# Side-chain replacements in an antibody Fv against the toxin RelE

Target, the addiction module toxin RelE from Pseudomonadota: MARVEWTKHALKQLKSIPGNYRKAISEKISMLQRYPALVANLDIKKMAGGEGEFRMRVGDYRVIYRIENGEPVVITIQRIARRTSTTY

Starting Fv: VH: QVQLQQPGAELVRPGASVKLSCKASGYTFTFYAMNWFKQRPDQGLEWIGRILTDDGDTHYNQKFKDKAILTVDRSSSTAYMQLSSLTSEDSAVYYCTREDLEIGSPDALDYWGQGTSVTVSS VL: DVVMTQTPLSLPVSLGDQASISCRSSQTLVNSYGDTVLHWYLQKPGQSPKLLIYKVSNRYSGVPDRFSGSGSGTDFTLKISRVEAEDLGVYFCSQGLKGPLTFGGGTKLEIK

Modelled complex:
Amino acid sequence: MARVEWTKHALKQLKSIPGNYRKAISEKISMLQRYPALVANLDIKKMAGGEGEFRMRVGDYRVIYRIENGEPVVITIQRIARRTSTTY
Amino acid sequence: QVQLQQPGAELVRPGASVKLSCKASGYTFTFYAMNWFKQRPDQGLEWIGRILTDDGDTHYNQKFKDKAILTVDRSSSTAYMQLSSLTSEDSAVYYCTREDLEIGSPDALDYWGQGTSVTVSS
Amino acid sequence: DVVMTQTPLSLPVSLGDQASISCRSSQTLVNSYGDTVLHWYLQKPGQSPKLLIYKVSNRYSGVPDRFSGSGSGTDFTLKISRVEAEDLGVYFCSQGLKGPLTFGGGTKLEIK
């Protein structure tokens, strides 16, 4: 299983998110922890710009993380964004 | 320093198309959505649409749905808006402006290009 | 669409005066995150708009403290405590709650 680490910035962002969405994000990160850099049931893309970051989509939220291969694999949650704050 | 570079002017004929560019520099392009606005004298600012720069997903003002097409080229950090079937009603200044979607950001349009003046004349 | 109505359309002032600009929305602007998505921009002559105030009352970086925003519900106000020459131009309020994003018609702050 991968070790999940959080930047201070990302933790602060998570605390500002409404509770039901925080729970959904945490559940998807737990799934990610079992299958780092994978996964058929997760909405993941590698981010452009060559920085080695990935984006996992959870509803309207985007969890941006990095992976360091090793034993254990380390997943660092860098920051959280949303697709939109506006209803279209 | 953040820059959104737009060409200053485009002169086009009625019925033609034009593709307006907005080249971003000084920030990570994929962390911001790009929005486009139309401004005519005495008519204020009209939102045309936005594009999510990381995956190209778009939202349009229904008024412009058949007028404008938004795209991005991530390798050059450039957003584009193509306007089609131009008429005199399309003569305006067009702005690109970035939108910060990171949690805890202003959720506002915090930097604007200088605008491209499009003139449609026969 | 959410309609944004600004008053006055033109606001002539003397330098050093207090100025007050009103913005009314056709509905409340609180999103599911609890933010009131009401912003103010200044467009100086010959320039693009610049962000002044976001989420009702927060000054954007570099904006002088003589600018303040307030309001709730559907009624919002931008105040300038002492107008300076650099403050002249057109002020817009905007909403980010619902697409299409909409702006008020603008308030031109100008010298008497």

The site spans helical residues H9 and Q13, the strands carrying R55, R57, Y61, R62 and R79 to R82, and the loops around M47 and T84. It is rich in arginine. All structures and binding outcomes here are computed, and none has been tested experimentally.

Binder residues are marked VH or VL, and unmarked residues are the target's. Numbering is sequential along each chain and follows no antibody scheme. Each round modifies the template, the best design so far.

## The CDR-H3 tip and the light-chain loops

Round 1 makes VH I103V and VL Y33R. The isoleucine, at the CDR-H3 tip, lies against Q13, Y61 and I80 to R82. The CDR-L1 tyrosine contacts P18, R82 and S85 and hydrogen-bonds to Y61. For binding, the pair is predicted to be beneficial, and it becomes the template. Valine keeps the backbone hydrogen bonds to Q13 and I80 and exchanges R82 for I17, while the arginine rests on R82 despite their like charges. The smaller tip may seat better, but neither replacement is tested alone.

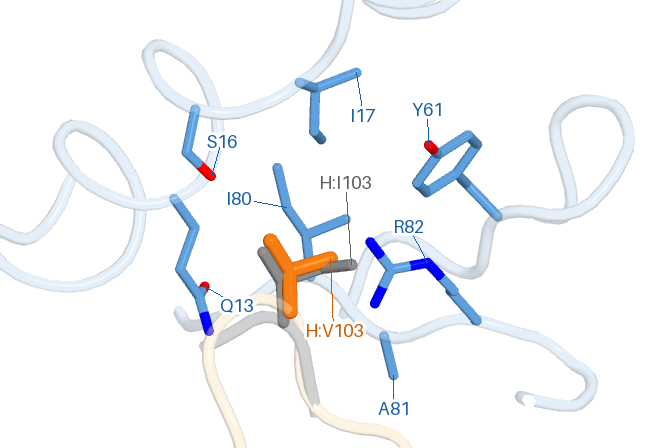
VH I103V among target Q13, I17, Y61 and I80, with the old side chain gray, the new one orange and target residues blue. These views use one predicted model apiece and draw its polar contacts as dashes; a bond that most other predictions lack is treated as absent in the text.

Round 2 makes VL R33K/G99W, replacing that arginine and a CDR-L3 glycine whose backbone bonds to T87. Grafting these onto the template is predicted to loosen its grip greatly. No reliable binding arrangement emerges. Tryptophan may crowd the target's tail, or lysine may stack less well on R82.

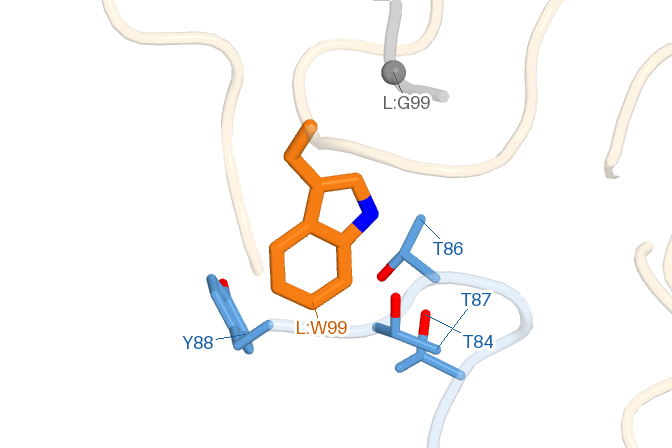
VL G99W beside target T84, T86, T87 and Y88.

## The heavy-chain loops across the target's strands

Round 3 makes VH F31I/E99Q. The CDR-H1 phenylalanine covers M47, I64, R79 and A81, and the CDR-H3 glutamate hydrogen-bonds to S85. In short, binding is likely much worse. The model cannot place this variant with confidence. Losing an acid beside so basic a surface is one possible cause, and the lost ring is another.

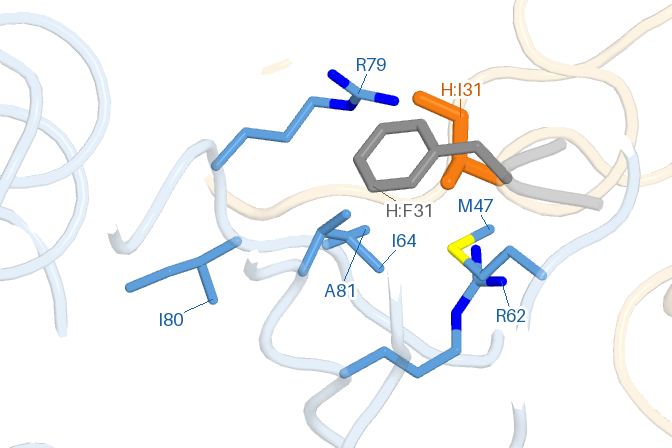
VH F31I, overlaid on the template's pose, near target M47, I64, R79 and A81.

Round 4 makes VH L52S/G104Q. The CDR-H2 leucine leans on R83, and the CDR-H3 glycine only grazes R82. The modelled interface is far less stable. Serine finds no lasting partner, glutamine reaches S16, and VH T30 and VH F31 lose their backbone bonds to R62. A side chain next to the CDR-H3 tip may displace the loops, although the serine could also be responsible.

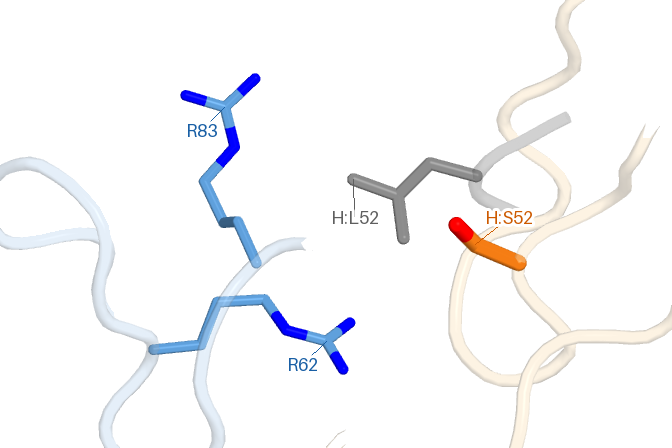
VH L52S with target R62 and R83.

Round 5 makes VH F31G/R50Y/V103I. It removes the ring over M47, replaces a CDR-H2 arginine bonded to the R83 backbone, and restores the original tip against Q13 and I80. The target is expected to be bound far worse than by the template. The complex has no dependable geometry. Isoleucine was compatible with the starting interface, so suspicion falls more on the other two replacements.

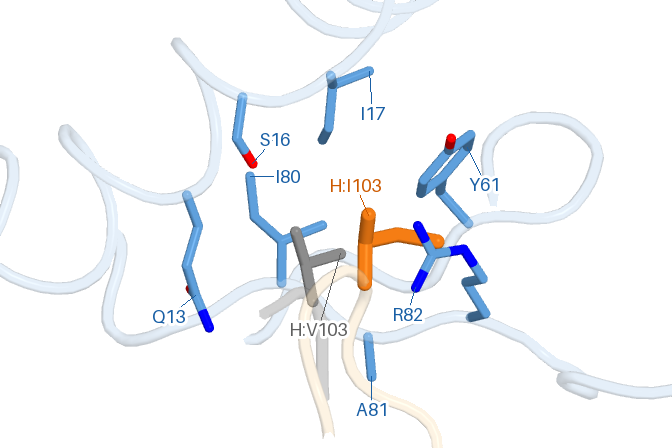
VH V103I, overlaid on the template's pose, among target Q13, I17, Y61 and I80.

Round 6 makes VH D54Y/E102V/V103Y. The CDR-H2 aspartate forms salt bridges with R55 and R62, the CDR-H3 glutamate hydrogen-bonds to H9 and Q13, and the valine sits between I17, Y61 and I80. The set is predicted to be strongly detrimental. No trustworthy complex results, perhaps because two well-paired acids disappear while a large ring enters a small hollow.

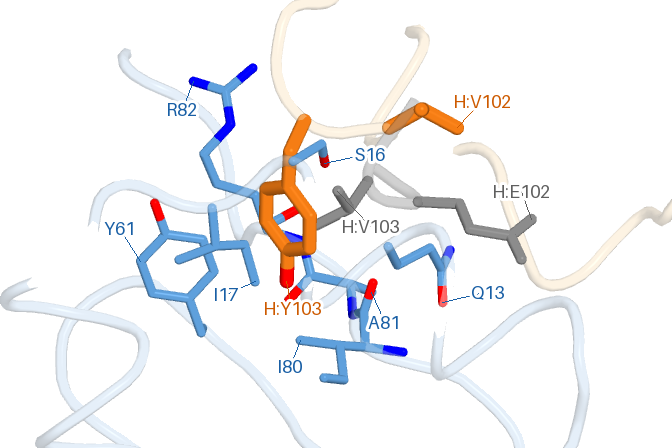
VH V103Y and VH E102V near target Q13, I17, Y61 and I80.

Round 7 makes VH T30D/F31R/T58Y. VH T30 contacts A48 and R62, VH F31 covers the patch around M47, and VH T58 in CDR-H2 has no regular partner. Grafting these onto the template improves its predicted grip, and all three are carried forward. The Fv shifts, and VH R50 moves its hydrogen bond from the R83 backbone to that of T84, while contacts with Y88 are lost. The new aspartate and tyrosine only skim the target, and the new arginine lies against the like-charged R79. These contacts do not explain the gain, which may come from the shift as a whole.

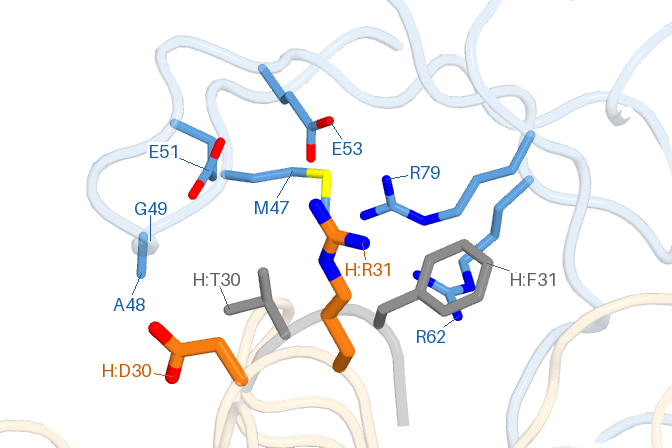
VH F31R and VH T30D near target M47, A48, G49, R62 and R79.

## CDR-H2, CDR-H3 and their neighbours

Round 8 makes VH L52G and VL L101F. The VH leucine now touches R62 and T84, while the VL leucine, in CDR-L3, has no consistent target contact. The verdict is likely better binding, and the pair enters the template. Glycine just brushes T84 and phenylalanine stays off the target, but VH D57 gains a salt bridge with R55 and contact with T84. Removing the VH leucine may let acidic CDR-H2 settle closer, though an indirect effect of the phenylalanine remains possible.

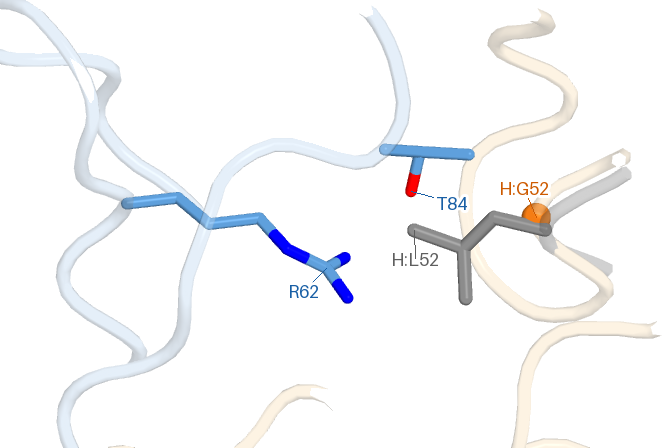
VH L52G with target R62 and T84.

Round 9 makes VH D55N/L101Y. The aspartate pairs with R62 and bonds through its backbone to K45. The CDR-H3 leucine lies on R82 and T84 and shares a backbone hydrogen bond with R82. The resulting interface is plausibly much less stable. Its geometry is left uncertain. Asparagine cannot form the salt bridge, and tyrosine may be too large to preserve the backbone pairing.

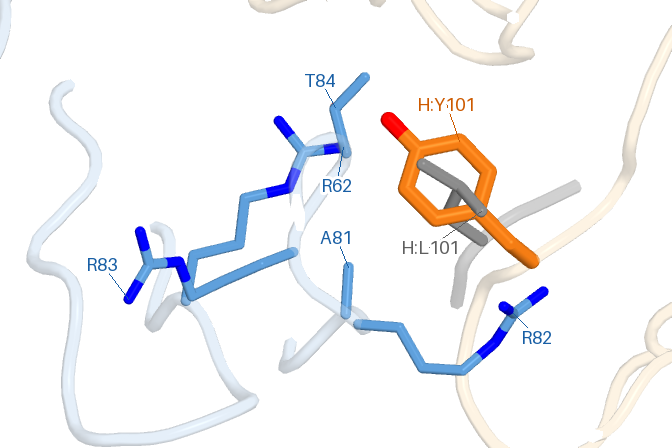
VH L101Y, overlaid on the template's pose, beside target R82, R83 and T84.

Round 10 makes VH R31F/V103P, replacing the arginine against R79 and the valine whose backbone bonds to Q13 and I80. The target is predicted to be held far less well than by the template. Phenylalanine touches H9 and R79 without regaining M47. Proline keeps much of the packing but loses Y61 and both hydrogen bonds. Its rigid ring and missing amide hydrogen offer a likely reason, though the two replacements are not separated.

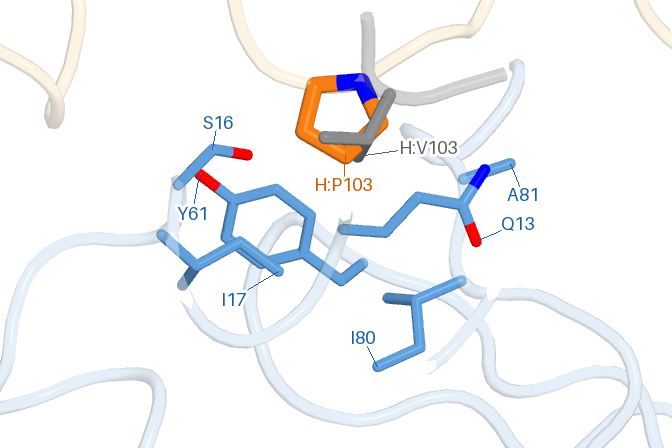
VH V103P among target Q13, I17, Y61 and I80.

Round 11 makes VH D55E/D100M. The first aspartate bridges to R62, and the second, in CDR-H3, is at the fringe of R82. For binding, the pair is computed to be highly detrimental. No convincing placement is found. Glutamate keeps the charge but may overreach R62, and methionine removes an acid that could shape the loop or offset nearby positive charge.

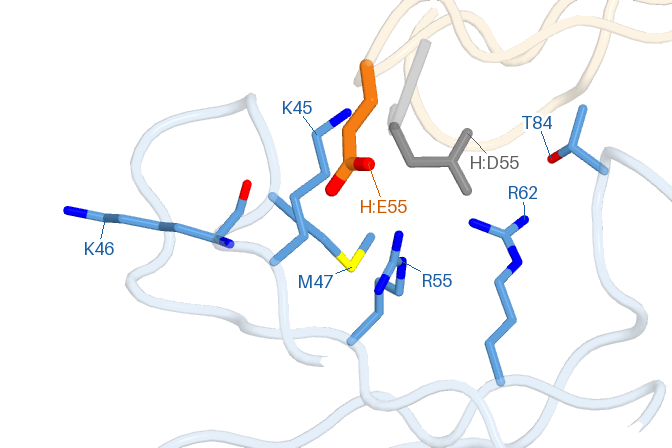
VH D55E, overlaid on the template's pose, near target K45, R55 and R62.

Round 12 makes VH D54R/L101D. The aspartate contacts M47, the A48 backbone and R62, while the leucine rests on R82 and T84. Grafting these onto the template is expected to weaken its hold severely. The variant cannot be positioned reliably. Arginine probably repels R62, and the new aspartate gives up the leucine's nonpolar surface.

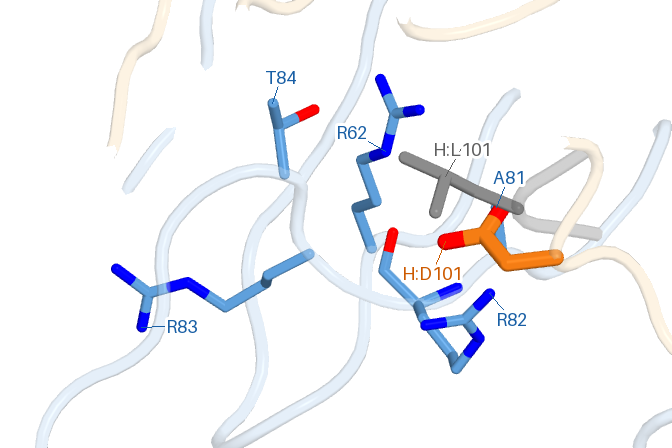
VH L101D, overlaid on the template's pose, beside target R82, R83 and T84.

Round 13 makes VH G52R and VL K98I. The glycine has only marginal contact with T84, and the CDR-L3 lysine has no stable partner. In brief, binding is likely far worse. The Fv adopts a different orientation, with the arginine bonded to the K46 backbone and close to R55, while the isoleucine remains off the target. Bulk and positive charge at VH 52 probably disrupt the approach of CDR-H2.

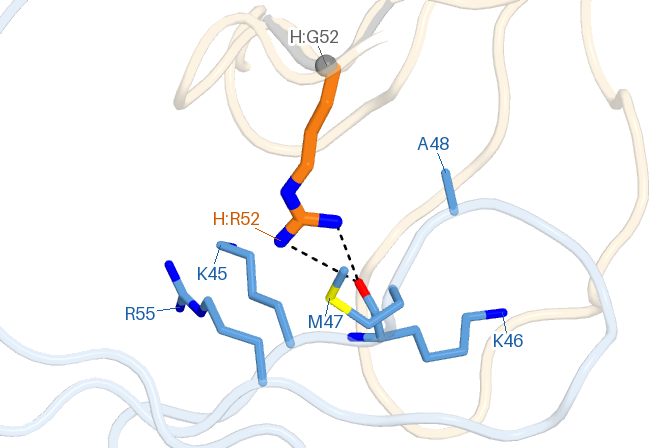
VH G52R near target K45, K46 and R55, with the template overlaid on the variant's pose.

Round 14 makes VH R31Y/E102H/V103H. The arginine lies on R79, the glutamate engages H9, Q13 and R79, and the valine fills the hollow by I17 and I80. The predicted interface is much less stable. No credible complex is obtained. The histidines remove a salt bridge and put a larger, polar ring at the tip, either of which could unseat CDR-H3.

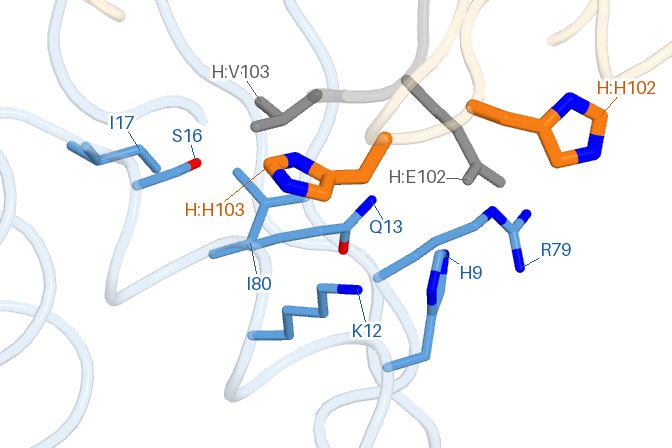
VH V103H and VH E102H, overlaid on the template's pose, near target H9, Q13, R79 and I80.

Round 15 makes VH G52S and VL R33F. The glycine skims T84, and the arginine now hydrogen-bonds to Y61 and lies against Y61 and R82. The target is expected to be bound far worse than by the template. Phenylalanine contacts I17 and Y61 but cannot make the hydrogen bond. Serine touches T84, while VH D57 loses both T84 and its bridge to R55. This reverses the contacts gained in round 8, suggesting that even serine may obstruct CDR-H2, although the VL replacement may share the blame.

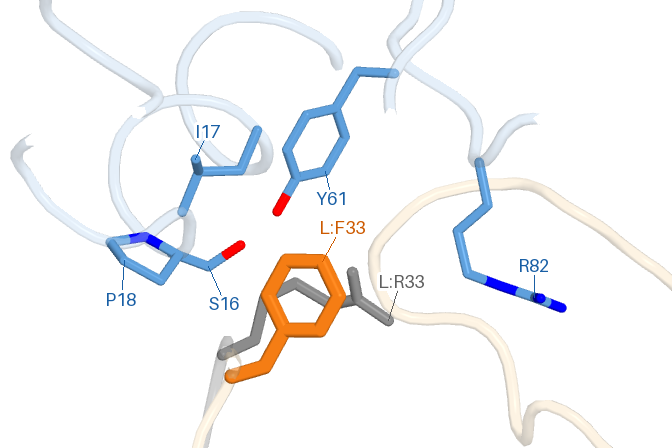
VL R33F beside target I17, P18, Y61 and R82.

## What the target wants from a binder

The best design is that of round 8, carrying VH T30D/F31R/L52G/T58Y/I103V and VL Y33R/L101F. Its interface is modelled with confidence, and its predicted binding is far better than that of the starting Fv.

Final Fv: VH: QVQLQQPGAELVRPGASVKLSCKASGYTFDRYAMNWFKQRPDQGLEWIGRIGTDDGDYHYNQKFKDKAILTVDRSSSTAYMQLSSLTSEDSAVYYCTREDLEVGSPDALDYWGQGTSVTVSS VL: DVVMTQTPLSLPVSLGDQASISCRSSQTLVNSRGDTVLHWYLQKPGQSPKLLIYKVSNRYSGVPDRFSGSGSGTDFTLKISRVEAEDLGVYFCSQGLKGPFTFGGGTKLEIK

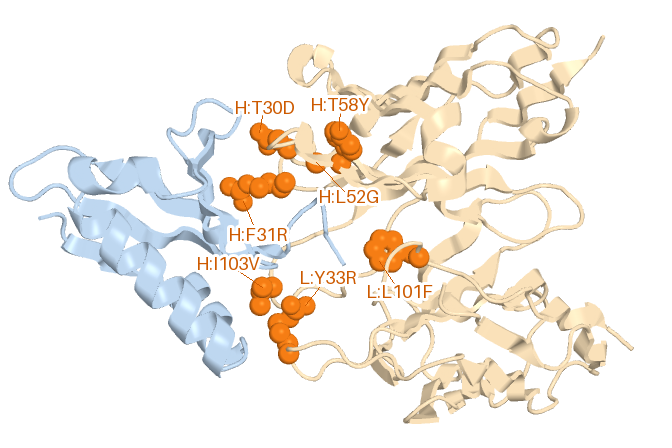
The whole final complex, with the target pale blue, the binder pale orange and side chains that differ from the start as orange spheres.

The predictions favor acids facing the target's arginines: VH D54 and D55 at R62, VH D57 at R55 and R57, VH E102 at R79, and VH E99 and D107 at R82. They also favor compact aliphatic residues in CDR-H3, with VH V103 among I17, Y61 and I80, VH L101 on R82 and T84, and the backbone hydrogen bonds of both intact. Glycine is preferred at VH 52. Arginine appears acceptable at VH 31 and VL 33, where it lies against a target arginine, so like charge alone need not disqualify a contact.

The predictions argue against altering VH D54, D55 or E102, placing proline or an aromatic ring at VH 103, and putting serine or arginine at VH 52. Because every round combines replacements, these preferences for single positions remain inferences.